# Mutating a minibinder against a HEAT repeat protein

The starting design is a 79-residue minibinder that lays its first and third helices against a HEAT repeat domain-containing protein from Candidatus Yanofskybacteria. Every structure and effect described here is predicted, and none is measured.

Target sequence: MTTPERISQKSKIGNEIPLTDRNLIQSELIKEFCRIMEISDPQEMQVCAIDWIGKYADNIDQLDTHLTKEYLRLVESGASQELRLNALKKIQNQLAELDKLYG

Starting design: NEEEEEEEKERKIKELKKEIYSAAKEISSKISSGEKSSSEIEEEINSAYSRLKRKIFRKGLESVLFFLRLVRVFLLAMA

Co-folded model of the target and the binder:
Amino acid sequence: MTTPERISQKSKIGNEIPLTDRNLIQSELIKEFCRIMEISDPQEMQVCAIDWIGKYADNIDQLDTHLTKEYLRLVESGASQELRLNALKKIQNQLAELDKLYG
Amino acid sequence: NEEEEEEEKERKIKELKKEIYSAAKEISSKISSGEKSSSEIEEEINSAYSRLKRKIFRKGLESVLFFLRLVRVFLLAMA
Repeated sequence: MTTPERISQKSKIGNEIPLTDRNLIQSELIKEFCRIMEISDPQEMQVCAIDWIGKYADNIDQLDTHLTKEYLRLVESGASQELRLNALKKIQNQLAELDKLYG
Repeated sequence: NEEEEEEEKERKIKELKKEIYSAAKEISSKISSGEKSSSEIEEEINSAYSRLKRKIFRKGLESVLFFLRLVRVFLLAMA
């Protein structure tokens, strides 16, 4: 449990974020991952995915979160579209929370 | 020394990621060509995955495994 005055102190010193630039890159990686996985045209998805993998290869380990691993597990096991979409939606909700903190 | 060992490990990680990326591009090209069935493409994806996974473990570079899993999932989604 963190004290409220610590949080207020951070807000007053010019929006200094307790998280590193690494977390901002993670937020961008998650946003683009979710966008690509929702592309319905396989050829469009292919072009975007290959470009994204190449562009972010050095940083892509930052996408290694509990929610992302669960999504990969569901896809790898042949889970239903409903289960896969629900897991993707959880990742998107995580991104929405990050955007509120940094947006 | 320890600094040289860490730099060498990072170099090996980048080289292995390049190898994984090259394999992904090659399989992606075969998907686009339409010359192979979905089951043939899936077999190629899983064969490349198994080979590269063994290489990751042989080299002690388990940190690359998540990248390999992610690439495999993208390729299966395309196929």

Binder helix 3 presents F66, F67, L70, V71, V73, F74, A77 and M78 to a largely hydrophobic surface that includes target F33, W52, I53, I60 and L72. Binder R69 forms a salt bridge with target E76. On binder helix 1, Y21 rests on target I50, I53 and G54, while S28 and S32 hydrogen-bond to target Q46. Binder K17 engages target D61 and the backbone of target A57.

Each variant is made from, and compared with, the parent sequence, meaning the best design so far. Residues belong to the binder unless labelled as the target's.

## K9R

Q: What is the expected affinity change for the K9R variant?

A: None to speak of, so the parent sequence stays. Neither lysine nor arginine keeps contact with the target from this helix 1 position, and the positive charge is conserved.

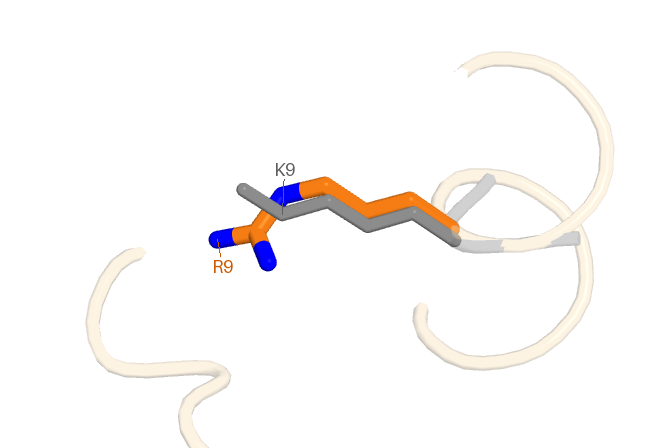
K9R, with the old binder overlaid on the new pose: the old side chain is gray, the new one orange, and target residues, blue when shown, are too distant to draw. Dashes in these pictures mark polar contacts in a single prediction; a bond that most other predictions lack is treated as absent in the text.

## S32A

Q: Is S32A predicted to bring about stronger binding than that of the parent sequence?

A: No, predicted binding weakens, and S32 stays. This helix 1 serine hydrogen-bonds to target Q46, which alanine, lacking a hydroxyl, only grazes. The missing bond probably explains the decline, although V73 also loses its contact with target E76.

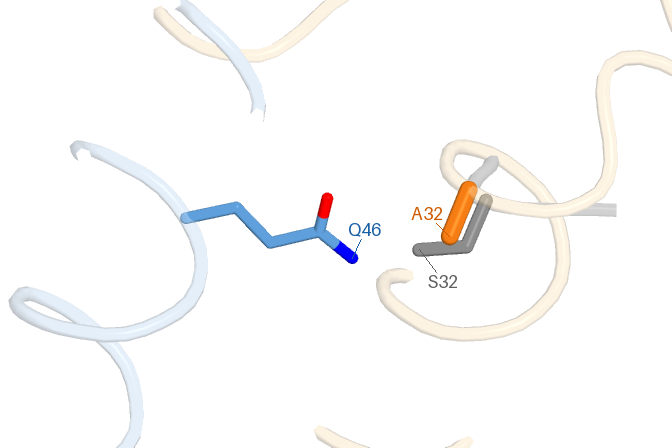
S32A beside target Q46.

## L68A

Q: True or false: with L68A, the modelled binder no longer binds as well as the parent sequence.

A: False; it is predicted to bind better, and L68A is carried forward. Neither leucine nor alanine at this helix 3 position has a lasting contact with the target, so the contacts leave the gain unexplained.

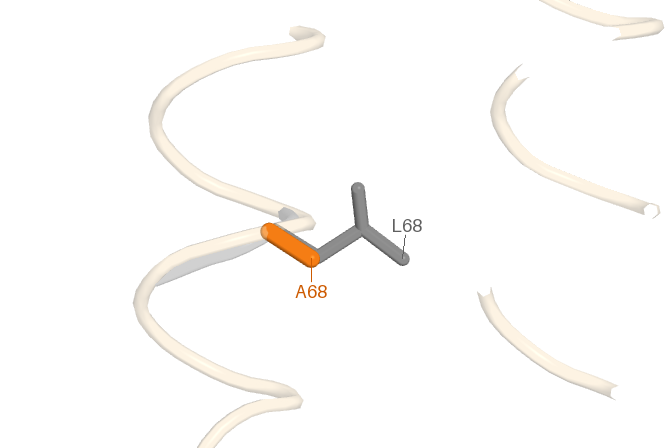
L68A, with the old binder overlaid on the new pose and no target residue close enough to draw.

## K59E

Q: Claim: the K59E variant and the parent sequence are predicted to bind about equally. True or false?

A: False; the variant binds worse in the model and is dropped. Position 59, on helix 2, holds no target contact with either charge. Elsewhere, L70 parts from target I60 and V73 from target L72 and E76, while K17 gains packing against target A57. The charge reversal may act indirectly, by loosening helix 3's fit.

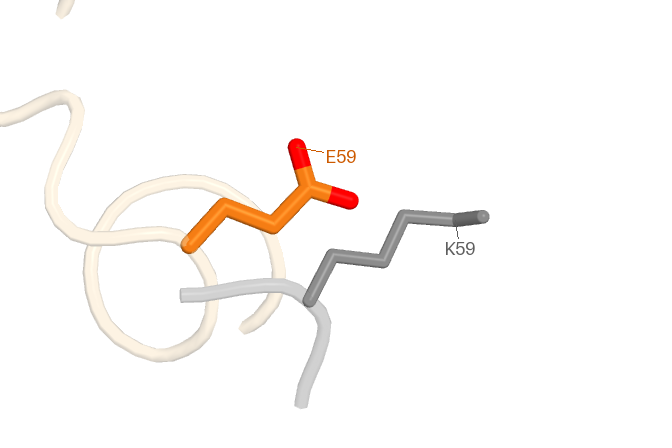
K59E, with no target residue within drawing range.

## K17E

Q: State whether K17E is favourable or unfavourable for predicted binding.

A: Strongly unfavourable, so K17 stays. The helix 1 lysine donates a hydrogen bond to the backbone of target A57. Glutamate lies against target A57 and I60 but cannot donate that bond, and it brings a negative charge close to target D58. Repulsion from this acidic loop is a likely cause. Helix 3 contacts shift too, and R72 loses a salt bridge to target E76.

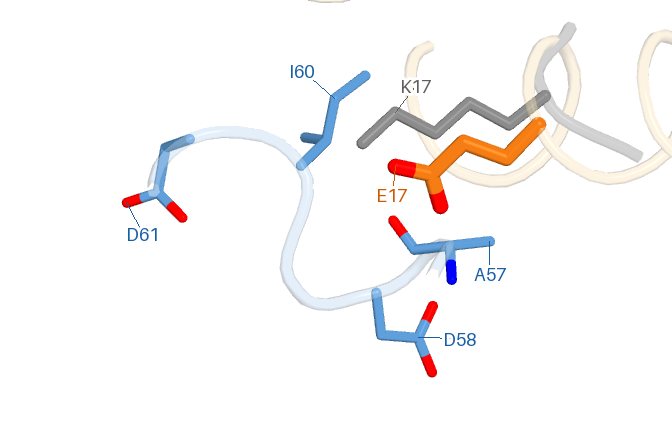
K17E with target A57, D58, I60 and D61.

## A24Y

Q: What is the expected affinity change for the A24Y variant?

A: A decrease, and the mutation is set aside. Alanine on helix 1 just brushes target I50, and tyrosine finds no stable contact despite its size. Y21 gains a hydrogen bond to the backbone of target I50, but M78 loses its packing on that residue. The ring may disturb its neighbours while contributing little itself.

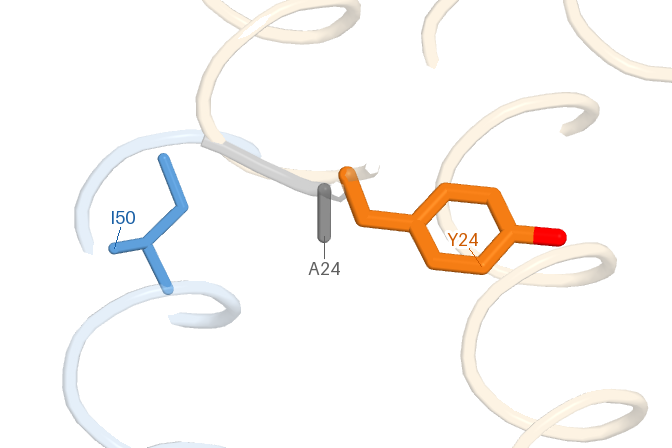
A24Y with target I50.

## A24K

Q: Does A24K bring about stronger computed binding than that of the parent sequence?

A: No, computed binding weakens sharply, and A24 stays. The variant has no reliable placement on the target, so what replaces alanine's light touch on target I50 is unknown. A charged group may be costly beside that hydrophobic side chain.

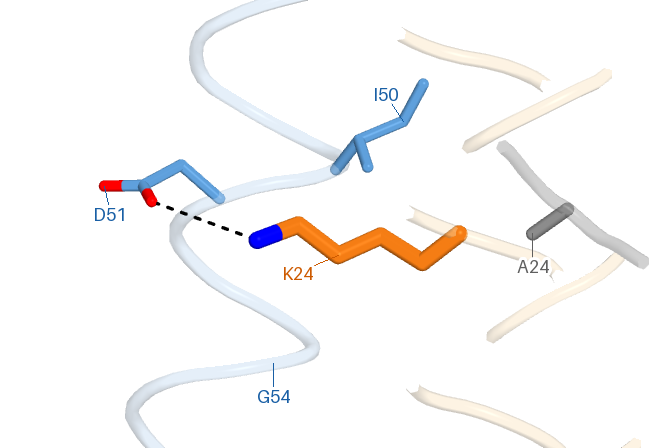
A24K with target I50, D51 and G54.

## V71P

Q: True or false: with V71P, the binder is no longer expected to bind as well as the parent sequence.

A: True, it is expected to bind far less well, and V71 is kept. Valine sits against target I53, whereas the proline variant cannot be placed with confidence. Proline lacks the backbone NH that a helix uses for hydrogen bonding, so it plausibly distorts helix 3 in the middle of the interface.

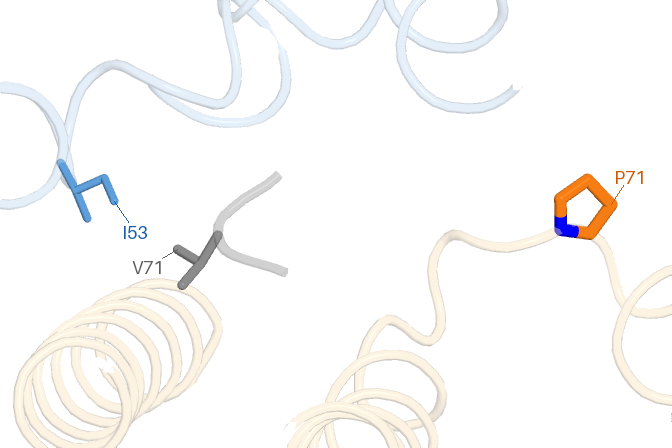
V71P overlaid on the earlier design's pose, with target I53.

## V73Y

Q: Claim: the V73Y variant and the parent sequence have about equal predicted affinity. True or false?

A: False; predicted affinity is much lower, and V73 stays. This helix 3 valine nestles against target L72, V75 and E76. With tyrosine the binding arrangement becomes uncertain, perhaps because the site has too little room for an aromatic ring.

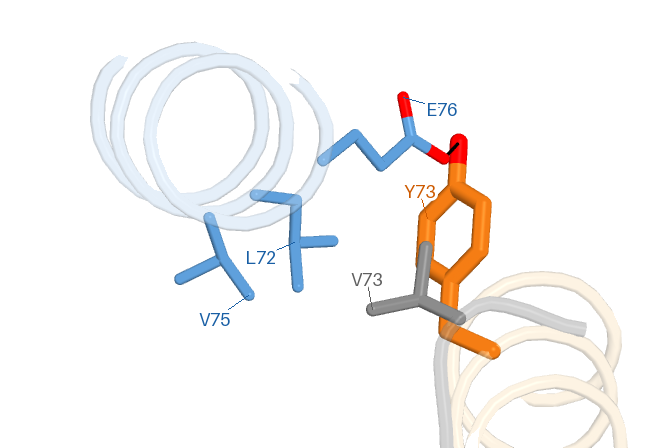
V73Y with target L72, V75 and E76.

## S63Y

Q: State whether S63Y is favourable or unfavourable for modelled binding.

A: Very unfavourable, so it is not adopted. Serine on helix 3 only skims target D61, yet replacing it leaves no dependable model of the complex. A residue with little contact may still need to be small for the two surfaces to meet.

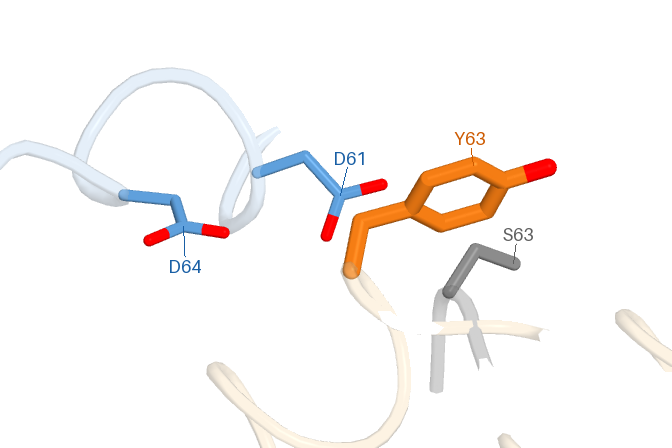
S63Y overlaid on the earlier design's pose, with target D61 and D64.

## F74L

Q: What is the expected affinity change for the F74L variant?

A: Hardly any, and F74 remains. From helix 3, phenylalanine reaches target F33, I36, M37, A49, W52 and I53, and leucine keeps all but target I36 and M37. Among other shifts, F67 picks up target Y56 and V73 target F33, while Y21 and K25 stop packing against target I50. A smaller hydrophobic residue seems to fill this pocket adequately.

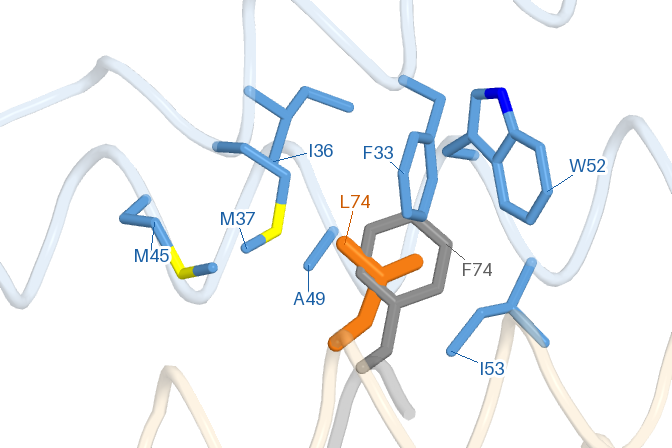
F74L with target F33, I36, M37, M45, A49, W52 and I53.

## E2K

Q: Is E2K predicted to give stronger binding than the parent sequence has?

A: No; predicted binding roughly matches, and E2 stays. Neither residue makes a persistent target contact from the start of helix 1, which may be why reversing the charge matters little.

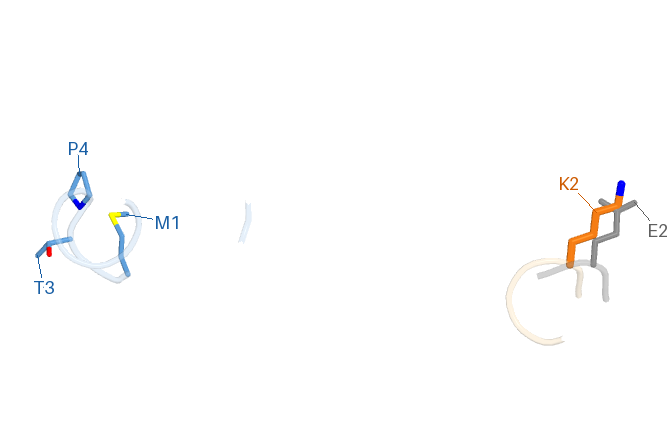
E2K with target M1, T3 and P4.

## L70V

Q: True or false: with L70V, the modelled binder no longer binds as well as the parent sequence.

A: False; it is predicted to bind far better, and L70V joins L68A in the parent sequence. Leucine on helix 3 touches target F33, W52, I60, L63 and L72, while valine retains only target W52, I60 and L63. Y21 gains a hydrogen bond to the backbone of target I50, as A77 leaves target M45 and M78 leaves target I50. The shorter side chain may let the binder settle more comfortably, even though it touches less.

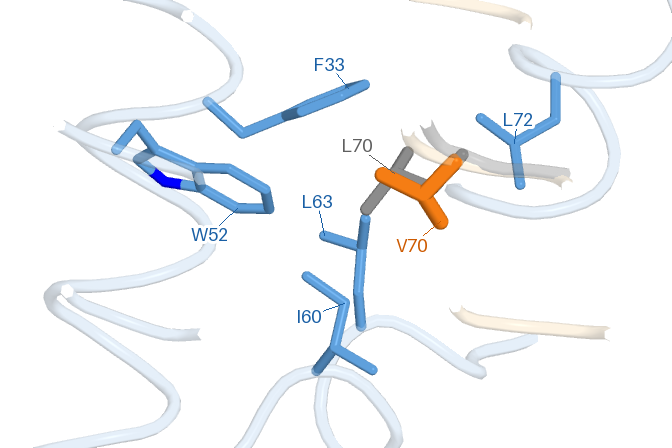
L70V with target F33, W52, I60, L63 and L72.

## V70A

Q: Claim: the V70A variant and the parent sequence are expected to bind about equally. True or false?

A: False; expected binding is far worse, and V70 is kept. Alanine loses valine's hold on target W52, I60 and L63, and Y21's hydrogen bond to target I50 disappears. The site appears to have a preferred size, with leucine too long and alanine too short.

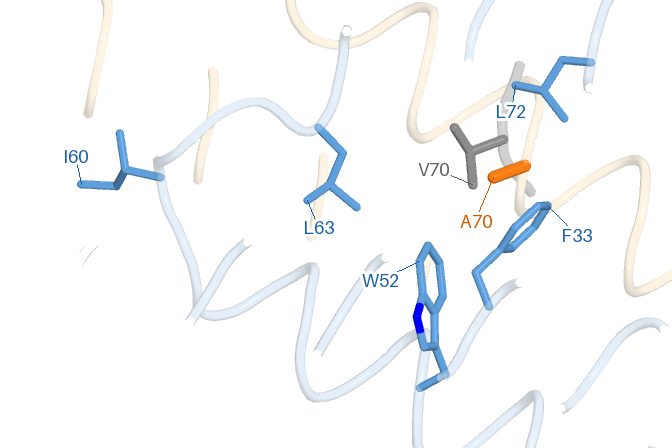
V70A with target F33, W52, I60, L63 and L72.

## S50E

Q: State whether S50E is favourable or unfavourable for computed binding.

A: Neither; it looks neutral, and S50 remains. Neither serine nor glutamate engages the target from this helix 2 position, so the added charge probably has little to act on.

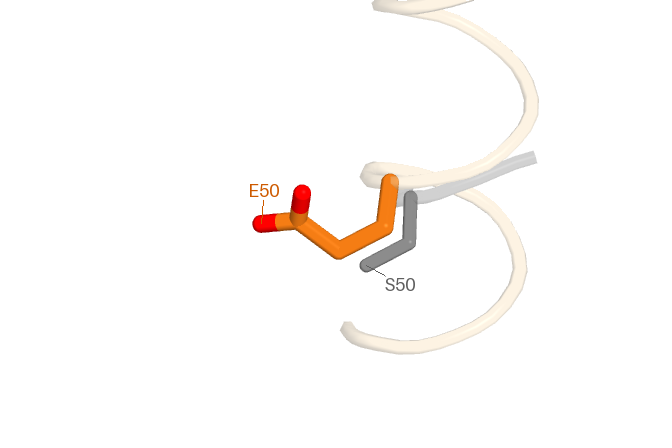
S50E, with no target residue near enough to show.

## A24L

Q: What is the expected affinity change for the A24L variant?

A: Essentially none, so A24 stays. Leucine turns alanine's glancing contact into packing against target I50 and I53, but S28 loses its hydrogen bond to target Q46 and its contact with target I50. Gain and loss may cancel. Being uncharged and smaller than tyrosine could explain why leucine is tolerated where lysine and tyrosine are not.

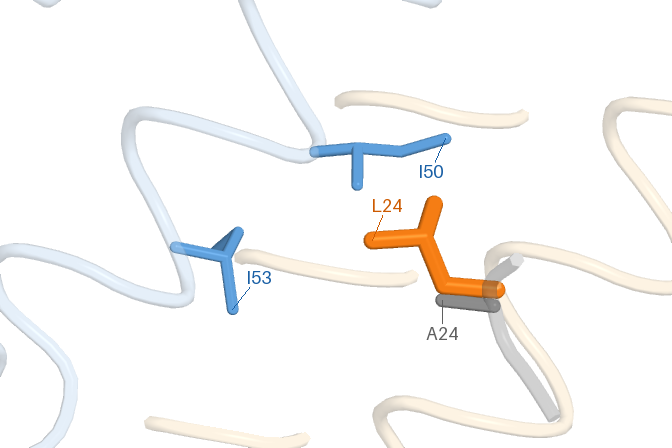
A24L with target I50 and I53.

## R69Y

Q: Does R69Y bring about stronger predicted binding than that of the parent sequence?

A: No, predicted binding weakens greatly, and R69 is kept. This helix 3 arginine lies along target L72 and E76 and forms a salt bridge with the latter. Tyrosine cannot supply that charge, a plausible cause, though the variant's pose is too uncertain to interpret.

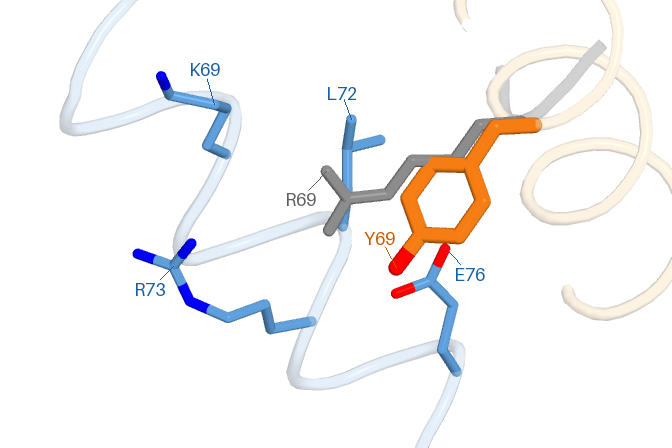
R69Y overlaid on the earlier design's pose, with target K69, L72, R73 and E76.

## R69S

Q: True or false: with R69S, the binder is no longer predicted to bind as well as the parent sequence.

A: True, predicted binding is much poorer, and R69 again stays. Serine keeps neither the salt bridge nor the packing. Since a large and a small neutral replacement both fare badly, arginine's combination of charge and reach seems to matter.

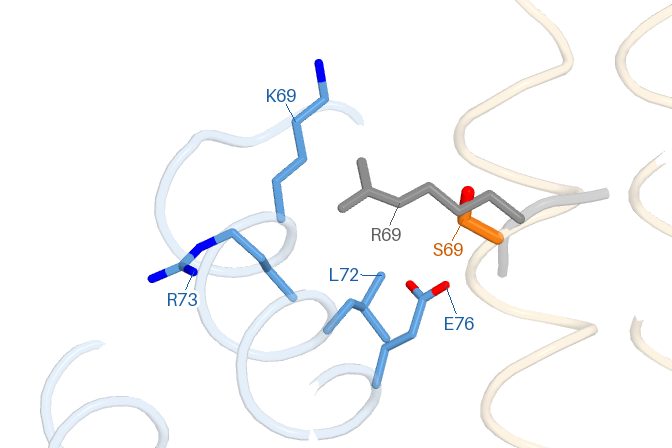
R69S with target K69, L72, R73 and E76.

## S28H

Q: Claim: the S28H variant and the parent sequence bind about equally in the model. True or false?

A: False; modelled binding is worse, and S28 stays. Like serine at this helix 1 position, histidine hydrogen-bonds to target Q46 and rests against target Q46 and I50. These unchanged contacts do not account for the decline.

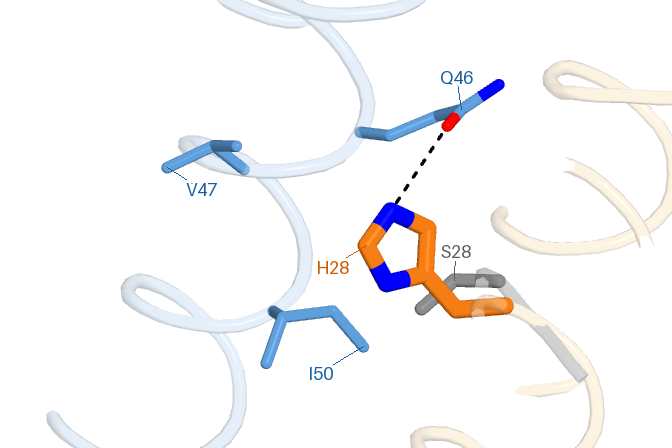
S28H with target Q46, V47 and I50.

## The resulting design

The best design overall carries L68A and L70V. It is predicted to bind far better than the starting design, and its interface is modelled with confidence.

Final sequence: NEEEEEEEKERKIKELKKEIYSAAKEISSKISSGEKSSSEIEEEINSAYSRLKRKIFRKGLESVLFFARVVRVFLLAMA

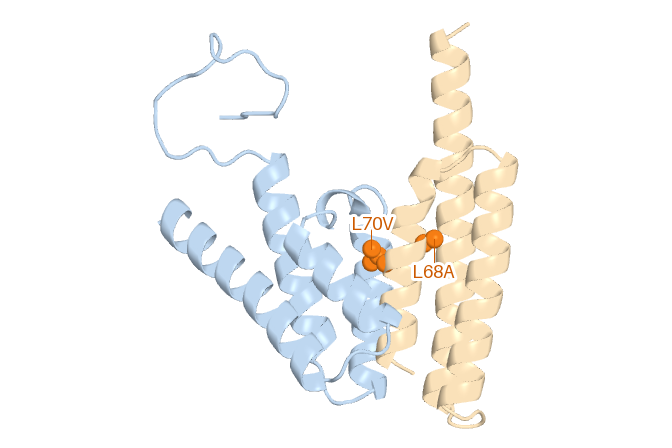
The final complex, with the target pale blue, the binder pale orange, and the side chains changed by L68A and L70V as orange spheres.

## What this target wants from a binder

The predictions favour an unbroken helix 3 with a well-fitted hydrophobic face. F66 and F67 cover the region around target I60, V71 meets target I53, and V73 meets target L72 and V75. At position 70, valine suits target W52, I60 and L63 much better than leucine or alanine does, whereas position 74 accepts phenylalanine or leucine. Alanine is favoured over leucine at 68, for reasons the contacts do not reveal.

Around this core, the predictions favour matched polar partners: lysine at 17 beside the target's acidic loop, arginine at 69 facing target E76, and serines at 28 and 32 bonding to target Q46. Y21 adds packing and a backbone hydrogen bond at target I50, where position 24 tolerates alanine or leucine.

They argue against glutamate at 17 or 59, proline at 71, tyrosine at 24, 63 or 73, lysine at 24, histidine at 28, alanine at 32, and serine or tyrosine at 69.